Substitutions in a nanobody modelled against an ArsR/SmtB family regulator

The target is a metalloregulator ArsR/SmtB family transcription factor from an unclassified Spirosoma.

Target sequence: MPNLSIDRAADVLKAVAHPSRIRIVLALTQQASINVSSLQQQLQLEQSLLSQHLTKLKDKKILISQRQGSEIYYSLADPTVVDVLQLMLILTESKRKHRV

Starting nanobody (VHH), numbered sequentially along the chain: QVQLVESGGGLVQAGGSLRLSCAASGRISSRDSWGWFRQAQGKEREFVATILNGGGSTYYTNSVKGRFTISRDDATNTVYLQMNSLKPEDTAIYYCAALVIGTSDDSGPDVVQFYWGQGTQVTVSS

Co-folded model of the target and the binder:
Amino acid sequence: MPNLSIDRAADVLKAVAHPSRIRIVLALTQQASINVSSLQQQLQLEQSLLSQHLTKLKDKKILISQRQGSEIYYSLADPTVVDVLQLMLILTESKRKHRV
Amino acid sequence: QVQLVESGGGLVQAGGSLRLSCAASGRISSRDSWGWFRQAQGKEREFVATILNGGGSTYYTNSVKGRFTISRDDATNTVYLQMNSLKPEDTAIYYCAALVIGTSDDSGPDVVQFYWGQGTQVTVSS
């Protein structure tokens, strides 16, 4: 199907276009699999808000979840999104210093 | 806390080469990313190169592709910029930066911290 990669790119960009969702994805670069209570503690987010963000990222196949015992763990389904986010952070930082 | 110290700058003739080094003190791991930036007099600081976590992908600004190579040595907490075929327009102060992810002790809500070196001068004469 033509243009599926463009539609997928748009879906990924929309799904990560939120500071909290960026932070979730970046936390998963430091820890390959994280349960909800650990993410909540690291990111200082209210549990219901964190759950909404995790659901949005999972629905767009940016995250996957797996039950391990009584806990649900999240991990990155597509680690290449991390490269995009890291590059954007690096580029944004260079432009921020221009204003000083 | 991380401190970055650049070295290897200097004066070189056009067509020559320099290798910049940036050594980190403090917490930097193989999962963190490095970058090089430069600022010519009277211009804004611009991105030069980055090497992302895991010994992974490298990215360069278009004007240096094929001439500059970024590399990292995680055992010594050092990033390098090999600069070949230097041109007068490469004259600038070169800054090392590190993107450190995952610190929960940040005073803000960010899990991301940038650290910057003080810069090293590269001057390319024609």

Every structure, and every gain, loss or lack of change in binding, is computed rather than measured.

As a variant of the starting design, the initial template, p.Leu52Gly with p.Ser57Thr, p.Tyr59Pro and p.Leu99Ile is a weaker predicted binder. In the template, CDR2 residues Leu52 and Tyr59 rest against target Asp83 and Leu87, Ser57 grazes Asp83, and Leu99 of CDR3 meets target Gln86. The mutant has no reliable pose, so lost CDR2 packing is only a possible cause.

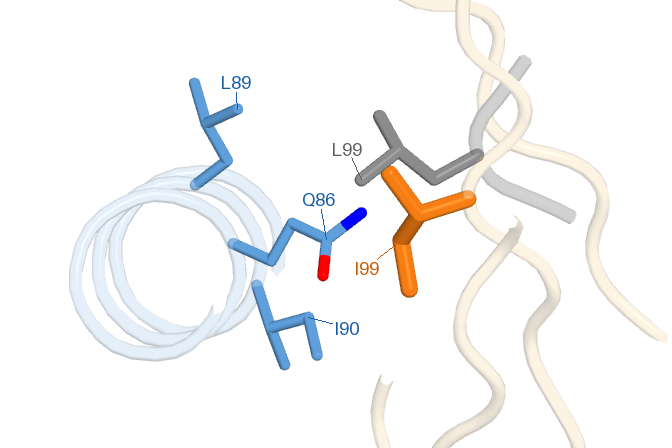
p.Leu99Ile near target Gln86, Leu89 and Ile90, with the old side chain gray, the new one orange and target residues blue. Here and below, any dashes link polar atoms that lie close in one sampled model; the description keeps to bonds found in a majority of the models.

Placed in the template, p.Asp32Ser, p.Leu99Gln, p.Val111Ala and p.Phe114Ile shift predicted binding unfavorably. Asp32 of CDR1 has no lasting contact, but in CDR3 Leu99 lies against target Gln86, Val111 against Arg23, and Phe114 against Ile90 and Glu93. Making these side chains smaller or more polar may erode nonpolar contact, although the mutant cannot be placed with confidence.

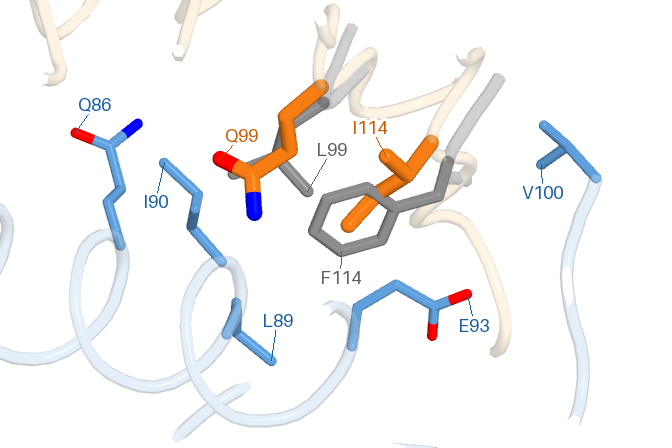
p.Leu99Gln and p.Phe114Ile near target Gln86, Leu89, Ile90 and Glu93.

The pair p.Asp32Glu and p.Pro109Ser keeps predicted affinity about unchanged. Neither acid at binder position 32 engages the target steadily. In CDR3, Ser109 loses proline's backbone hydrogen bond to target Arg23, while the Ile101 backbone gains one to target Gln30, which may compensate. The template is kept.

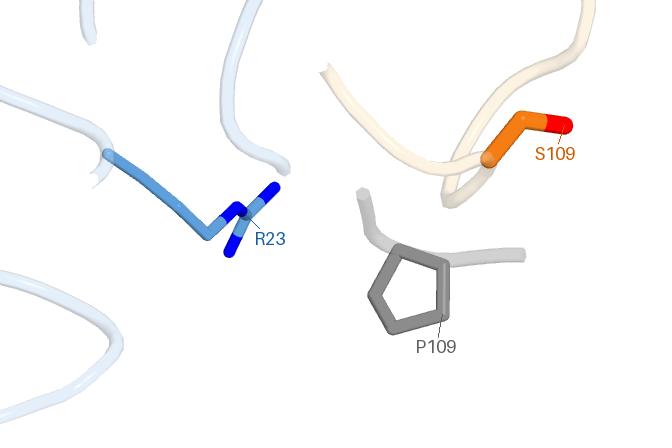
p.Pro109Ser beside target Arg23.

The mutant carrying p.Tyr59Asn, p.Asp110Gly and p.Val111Ala is predicted to bind about as well as the template, which stays. Asn59 still reaches target Leu87, suggesting that a ring is not essential there. Gly110, like the aspartate, makes only glancing contact. Ala111 loosens its hold on target Arg23 and Val112 leaves Leu89, but Pro109 now meets Gln42.

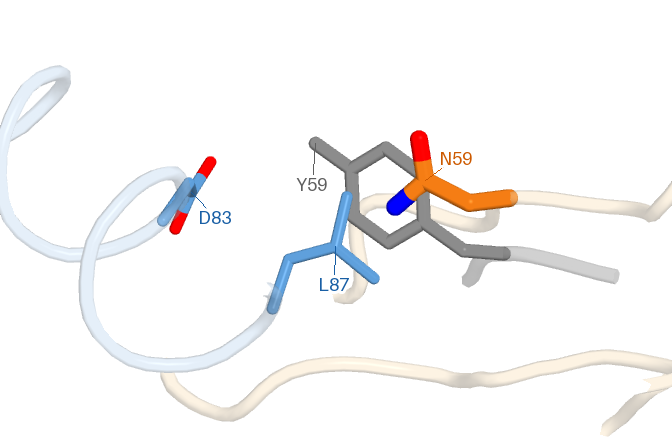
p.Tyr59Asn near target Asp83 and Leu87.

Introducing p.Arg31Leu, p.Asn53Asp and p.Ile101Tyr moves predicted binding in the unfavorable direction. In the template, Arg31 of CDR1 leans on target Gln30, Asn53 of CDR2 brushes Thr29 and Gln86, and Ile101 sits among Leu26, Gln30 and Gln86. Tyrosine may be too bulky for that space, but no dependable pose is available to show it.

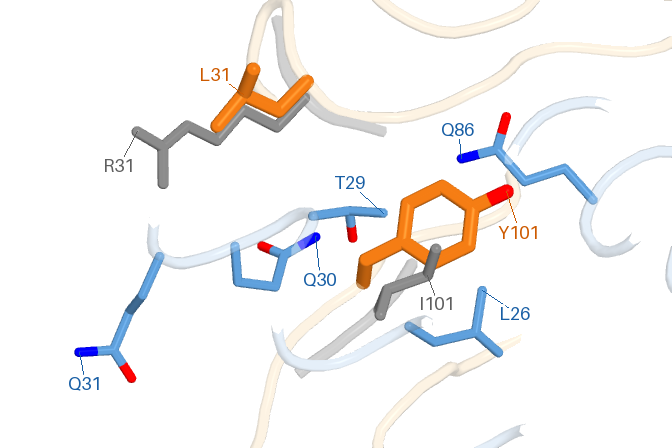
p.Ile101Tyr and p.Arg31Leu near target Leu26, Thr29, Gln30 and Gln86.

Together, p.Arg31Leu, p.Ser33Leu, p.Pro109Asp and p.Val111Trp lower predicted affinity sharply. The replaced Arg31 contacts target Gln30, and Pro109 and Val111 contact Arg23. Ser33 of CDR1 hydrogen-bonds to target Gln86, which a leucine side chain cannot do. Crowding by leucine or tryptophan is also plausible, but the binding geometry is unresolved.

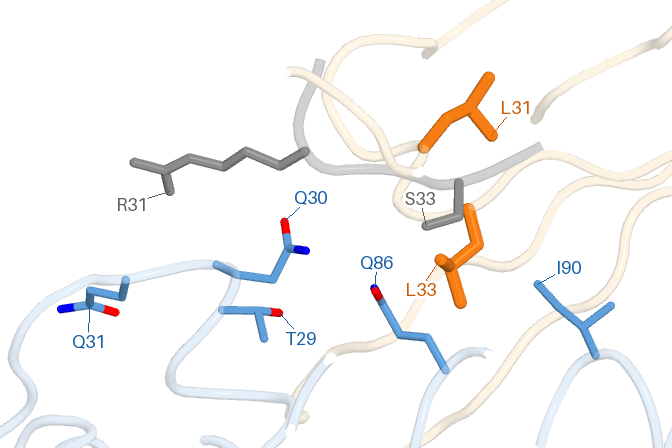
p.Arg31Leu and p.Ser33Leu near target Thr29, Gln30, Gln86 and Ile90, with the mutant laid onto the template's pose.

As a variant of the template, p.Ile101Thr with p.Pro109Ile and p.Asp110Leu is a far stronger predicted binder. Whereas Asp110 only skims target Arg23, Leu110 nestles against Arg23, Ala27, Gln42 and Leu43, and its backbone hydrogen-bonds to Arg23 and the Gln42 backbone. Ile109 moves to target Gln44, and Thr101 keeps Leu26 and Gln30 while releasing Gln86. Thr103 gains packing and Arg31 gains hydrogen bonds, although Val111 and Val112 lose contacts. Covering this partly nonpolar patch with leucine probably contributes, but no mutant isolates the effect. These substitutions enter the template.

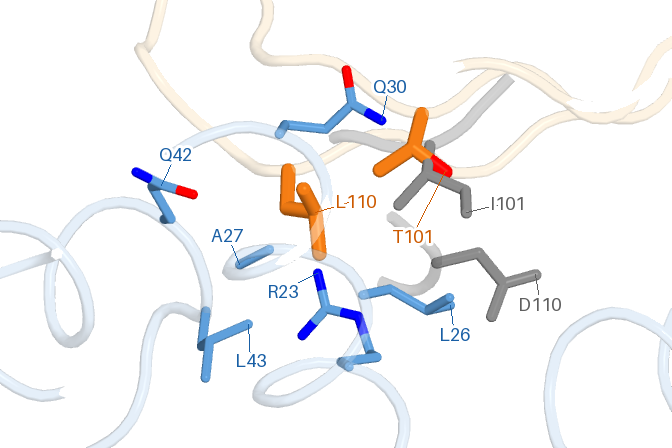
p.Asp110Leu and p.Ile101Thr among target Arg23, Leu26, Ala27, Gln30, Gln42 and Leu43, with the old binder laid onto the new pose.

Added to this template, p.Ser29Thr, p.Arg31Asn, p.Asn53Gly and p.Val111Gln shift predicted binding favorably. Asn31 gives up arginine's contacts with target Gln30, retains the hydrogen bond to the target Thr29 backbone, and bonds to Gln86 through its own backbone. Gly53 may let CDR2 settle closer, since Leu52 now also reaches Gln86. Binder Thr29 comes just within reach of target Gln30, and position 111 remains disengaged. All are carried forward.

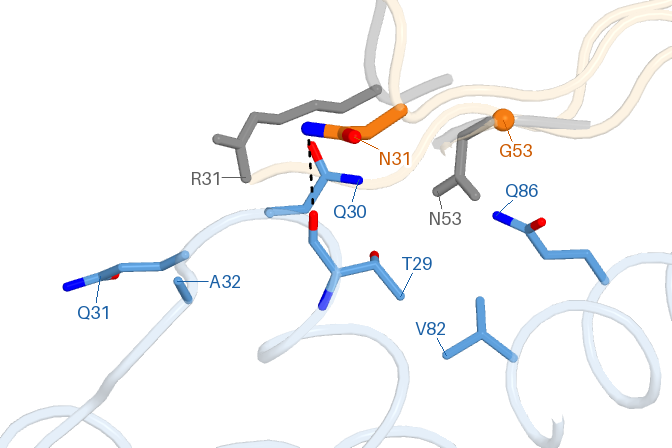
p.Arg31Asn and p.Asn53Gly near target Thr29, Gln30, Val82 and Gln86.

The set p.Asn31Asp, p.Asp32Trp, p.Tyr59Arg and p.Leu99Phe greatly lowers predicted affinity. Asp31 loses asparagine's hydrogen bonds to target Thr29 and Gln86, perhaps because a carboxylate cannot donate to a backbone carbonyl. Trp32 finds no stable partner, Arg59 keeps target Leu87, and Phe99 holds Gln86 and Leu89 but loses Ile90. Ser33 also loses its bond to Gln86.

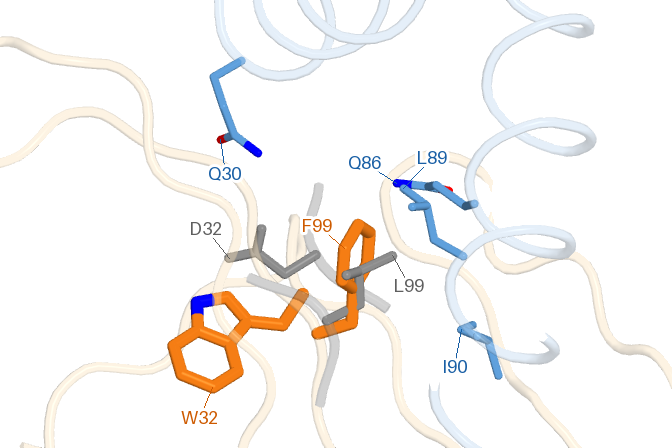
p.Leu99Phe and p.Asp32Trp near target Gln30, Gln86, Leu89 and Ile90.

With p.Asn31Arg, p.Leu52Ile and p.Phe114Ser, the nanobody is a weaker predicted binder than the template. The restored arginine makes only marginal contacts in place of the Asn31 hydrogen bonds, while Ile52 keeps leucine's partners. Ser114 hydrogen-bonds to target Glu93, but both it and Leu99 lose Ile90. The polar contact seems a poor trade for covering that hydrophobic residue.

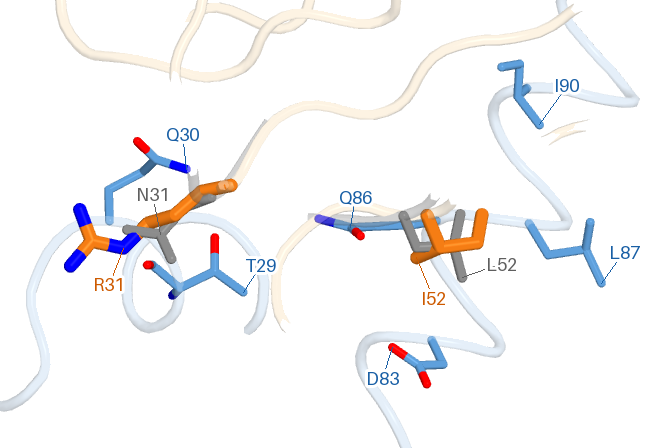
p.Leu52Ile and p.Asn31Arg near target Thr29, Gln30, Asp83, Gln86 and Leu87.

In the template, p.Leu52Met, p.Thr101Pro and p.Leu110Tyr cause a large unfavorable shift in predicted binding. Met52 preserves leucine's contacts, but Pro101 loses target Leu26. Tyr110 bonds to the Leu26 backbone and still covers Ala27 and Leu43, yet abandons Arg23 and Gln42. Thr103 and Val112 also lose contacts, suggesting that the ring or the proline displaces CDR3.

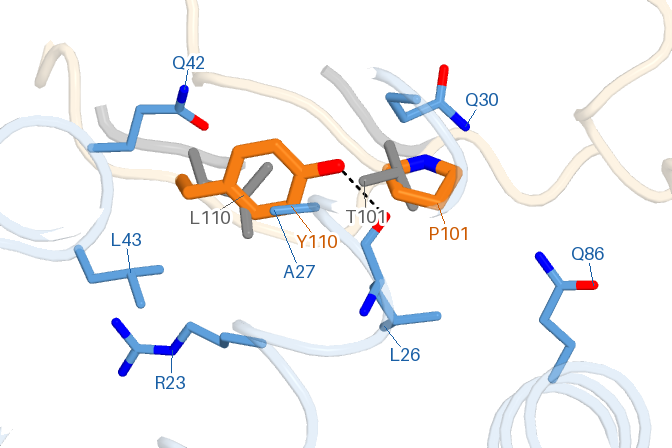
p.Leu110Tyr and p.Thr101Pro near target Arg23, Leu26, Ala27, Gln30, Gln42 and Leu43.

Combining p.Leu52Gln and p.Tyr59Val reduces predicted affinity. Leu52 fits against target Asp83, Gln86 and Leu87, whereas the polar Gln52 only skirts them. Val59 maintains contact with Leu87, and framework Trp116 gains target Glu93. The loss therefore more plausibly arises at binder position 52.

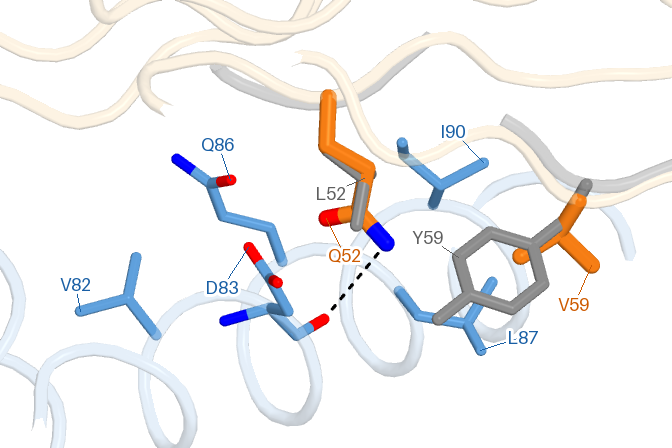
p.Leu52Gln and p.Tyr59Val near target Asp83, Gln86 and Leu87.

The mutant with p.Thr50Ser, p.Thr103Val and p.Phe114Tyr is a much weaker predicted binder. Lacking threonine's methyl group, Ser50 of CDR2 scarcely reaches target Ile90. Tyr114 also leaves Ile90, bonding instead to the Leu89 backbone, and Val103 loses target Gln42. The Ser33 bond to Gln86 disappears too. Exposure of Ile90 is again a likely contributor.

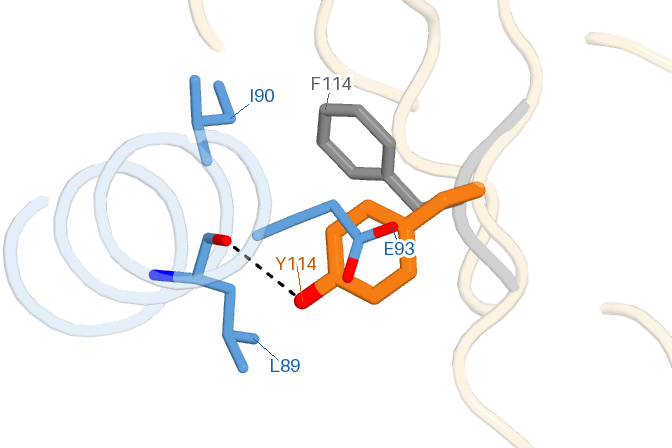
p.Phe114Tyr beside target Leu89, Ile90 and Glu93.

When placed in the template, p.Ser33Pro, p.Leu52Phe, p.Gly53Glu and p.Ile109Val worsen predicted binding. Pro33 trades serine's hydrogen bond for packing on target Gln86 and Ile90, while Phe52 and Val109 keep their predecessors' partners. Glu53 loses glycine's light contacts, possibly through repulsion by target Asp83. Binder Thr29 and Asp32 gain bonds to target Gln30, so the contacts do not clearly explain the decline.

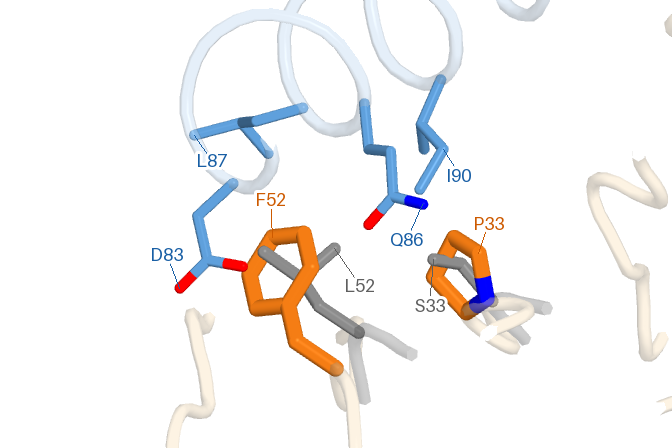
p.Leu52Phe and p.Ser33Pro near target Asp83, Gln86, Leu87 and Ile90.

The pair p.Ser33Ala and p.Gly55Thr raises predicted affinity. Gly55 of CDR2 has no steady contact, whereas Thr55 rests on target Pro79 and Asp83 and hydrogen-bonds to Asp83 through both side chain and backbone. Threonine offers a hydroxyl for the carboxylate and a methyl for packing, which probably suits this site. Ala33 lies against target Gln86 without serine's bond, but the Gly53 backbone now supplies one. Binder Thr29 and Asp32 also bond to target Gln30. Both substitutions join the template.

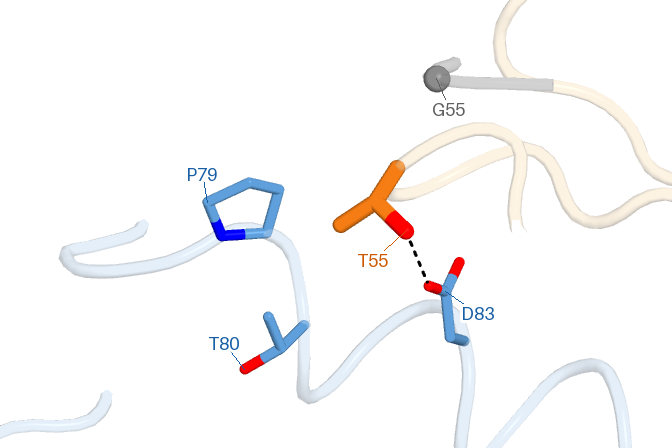
p.Gly55Thr beside target Pro79, Thr80 and Asp83.

As a variant of this template, p.Asn31Gln with p.Asp32Asn and p.Gly53Gln is a poorer predicted binder. The longer Gln31 loses asparagine's bonds to the target Thr29 backbone and Gln86, and binder Asn32 and Thr29 lack the template's bonds to target Gln30. Gln53 adds bonds to target Thr29 and Gln86, but these apparently do not repay the loosening of CDR1.

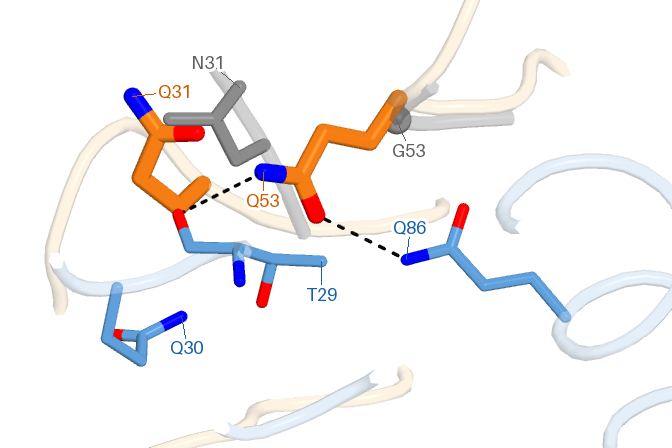
p.Gly53Gln and p.Asn31Gln near target Thr29, Gln30 and Gln86.

Introducing p.Asn31Val, p.Thr55Ser, p.Leu110Lys and p.Phe114Ile shifts predicted binding very unfavorably. Val31 disengages, and Ser55 keeps a bond to target Asp83 but loses threonine's packing. Lys110 holds only target Gln42, its charge perhaps unwelcome beside Arg23. Ile114 and framework Phe47 both lose target Ile90. With so much of the interface weakened, no single substitution can be blamed.

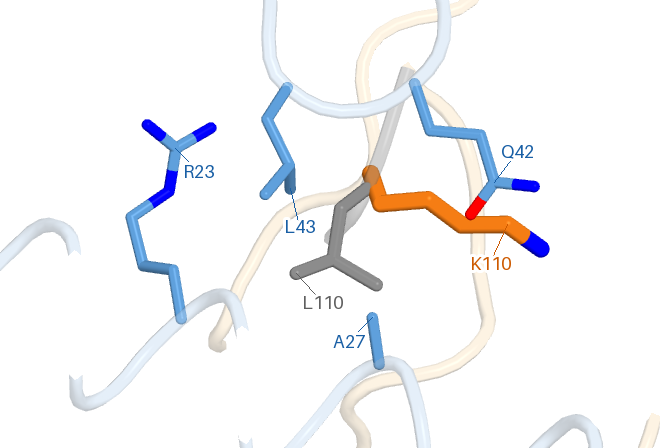
p.Leu110Lys near target Arg23, Ala27, Gln42 and Leu43.

Together, p.Asp32Leu, p.Gly54Gln, p.Leu99Met and p.Thr101Val lower predicted affinity markedly. Leu32 loses aspartate's bond to target Gln30. In CDR2, Gln54 meets target Thr29 and Val82 but forfeits glycine's backbone bond to Asp83, and Leu52 slips off Leu87. Met99 and Val101 keep the existing contacts, so disruption of CDR1 and CDR2 is the likelier cause.

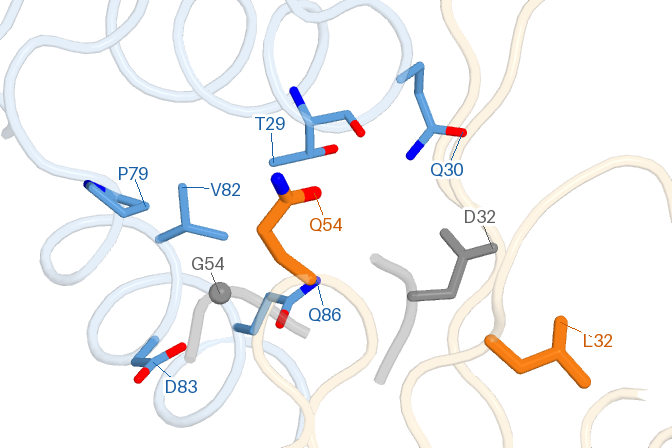
p.Gly54Gln and p.Asp32Leu near target Thr29, Gln30, Val82 and Asp83.

The best design is the template completed by p.Ser33Ala and p.Gly55Thr. It is predicted to bind far better than the starting nanobody, with a confidently modelled interface.

Final sequence: QVQLVESGGGLVQAGGSLRLSCAASGRITSNDAWGWFRQAQGKEREFVATILGGTGSTYYTNSVKGRFTISRDDATNTVYLQMNSLKPEDTAIYYCAALVTGTSDDSGILQVQFYWGQGTQVTVSS

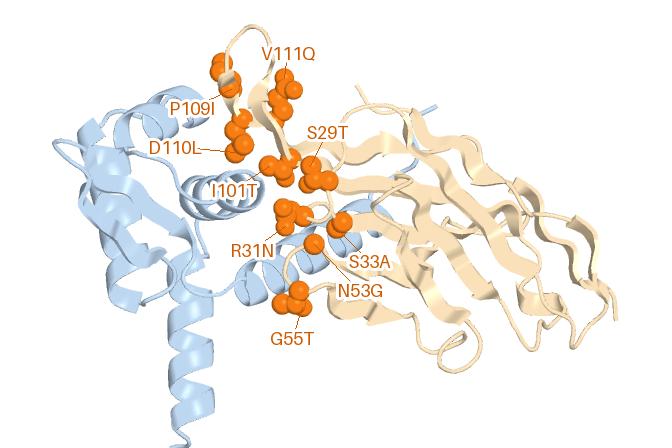
The final complex, with the target pale blue, the binder pale orange and side chains that differ from the start shown as orange spheres.

Because substitutions were always made in groups, preferences at single positions remain inferences. The predictions favor nonpolar cover for the target helix spanning Asp83 to Glu93. Framework Phe37 and Phe47, which were never varied, join Phe114 around target Ile90, while Leu52 and Leu99 flank Gln86. At the patch formed by target Arg23, Ala27, Gln42 and Leu43, they favor leucine at binder position 110, with its backbone bonded to Gln42 and with Thr101, Thr103 and Ile109 making supporting contacts.

For the target's polar groups, the predictions favor compact partners: Asn31 for the Thr29 backbone, Asp32 and binder Thr29 for Gln30, and Thr55 for Asp83, with glycines at 53 and 54 offering backbone bonds to Gln86 and Asp83. They weigh against uncovering target Ile90, placing a charge or large ring at binder position 110, putting a polar side chain at 52, or replacing Asn31 or those glycines. New hydrogen bonds did not rescue predicted binding when established packing was lost.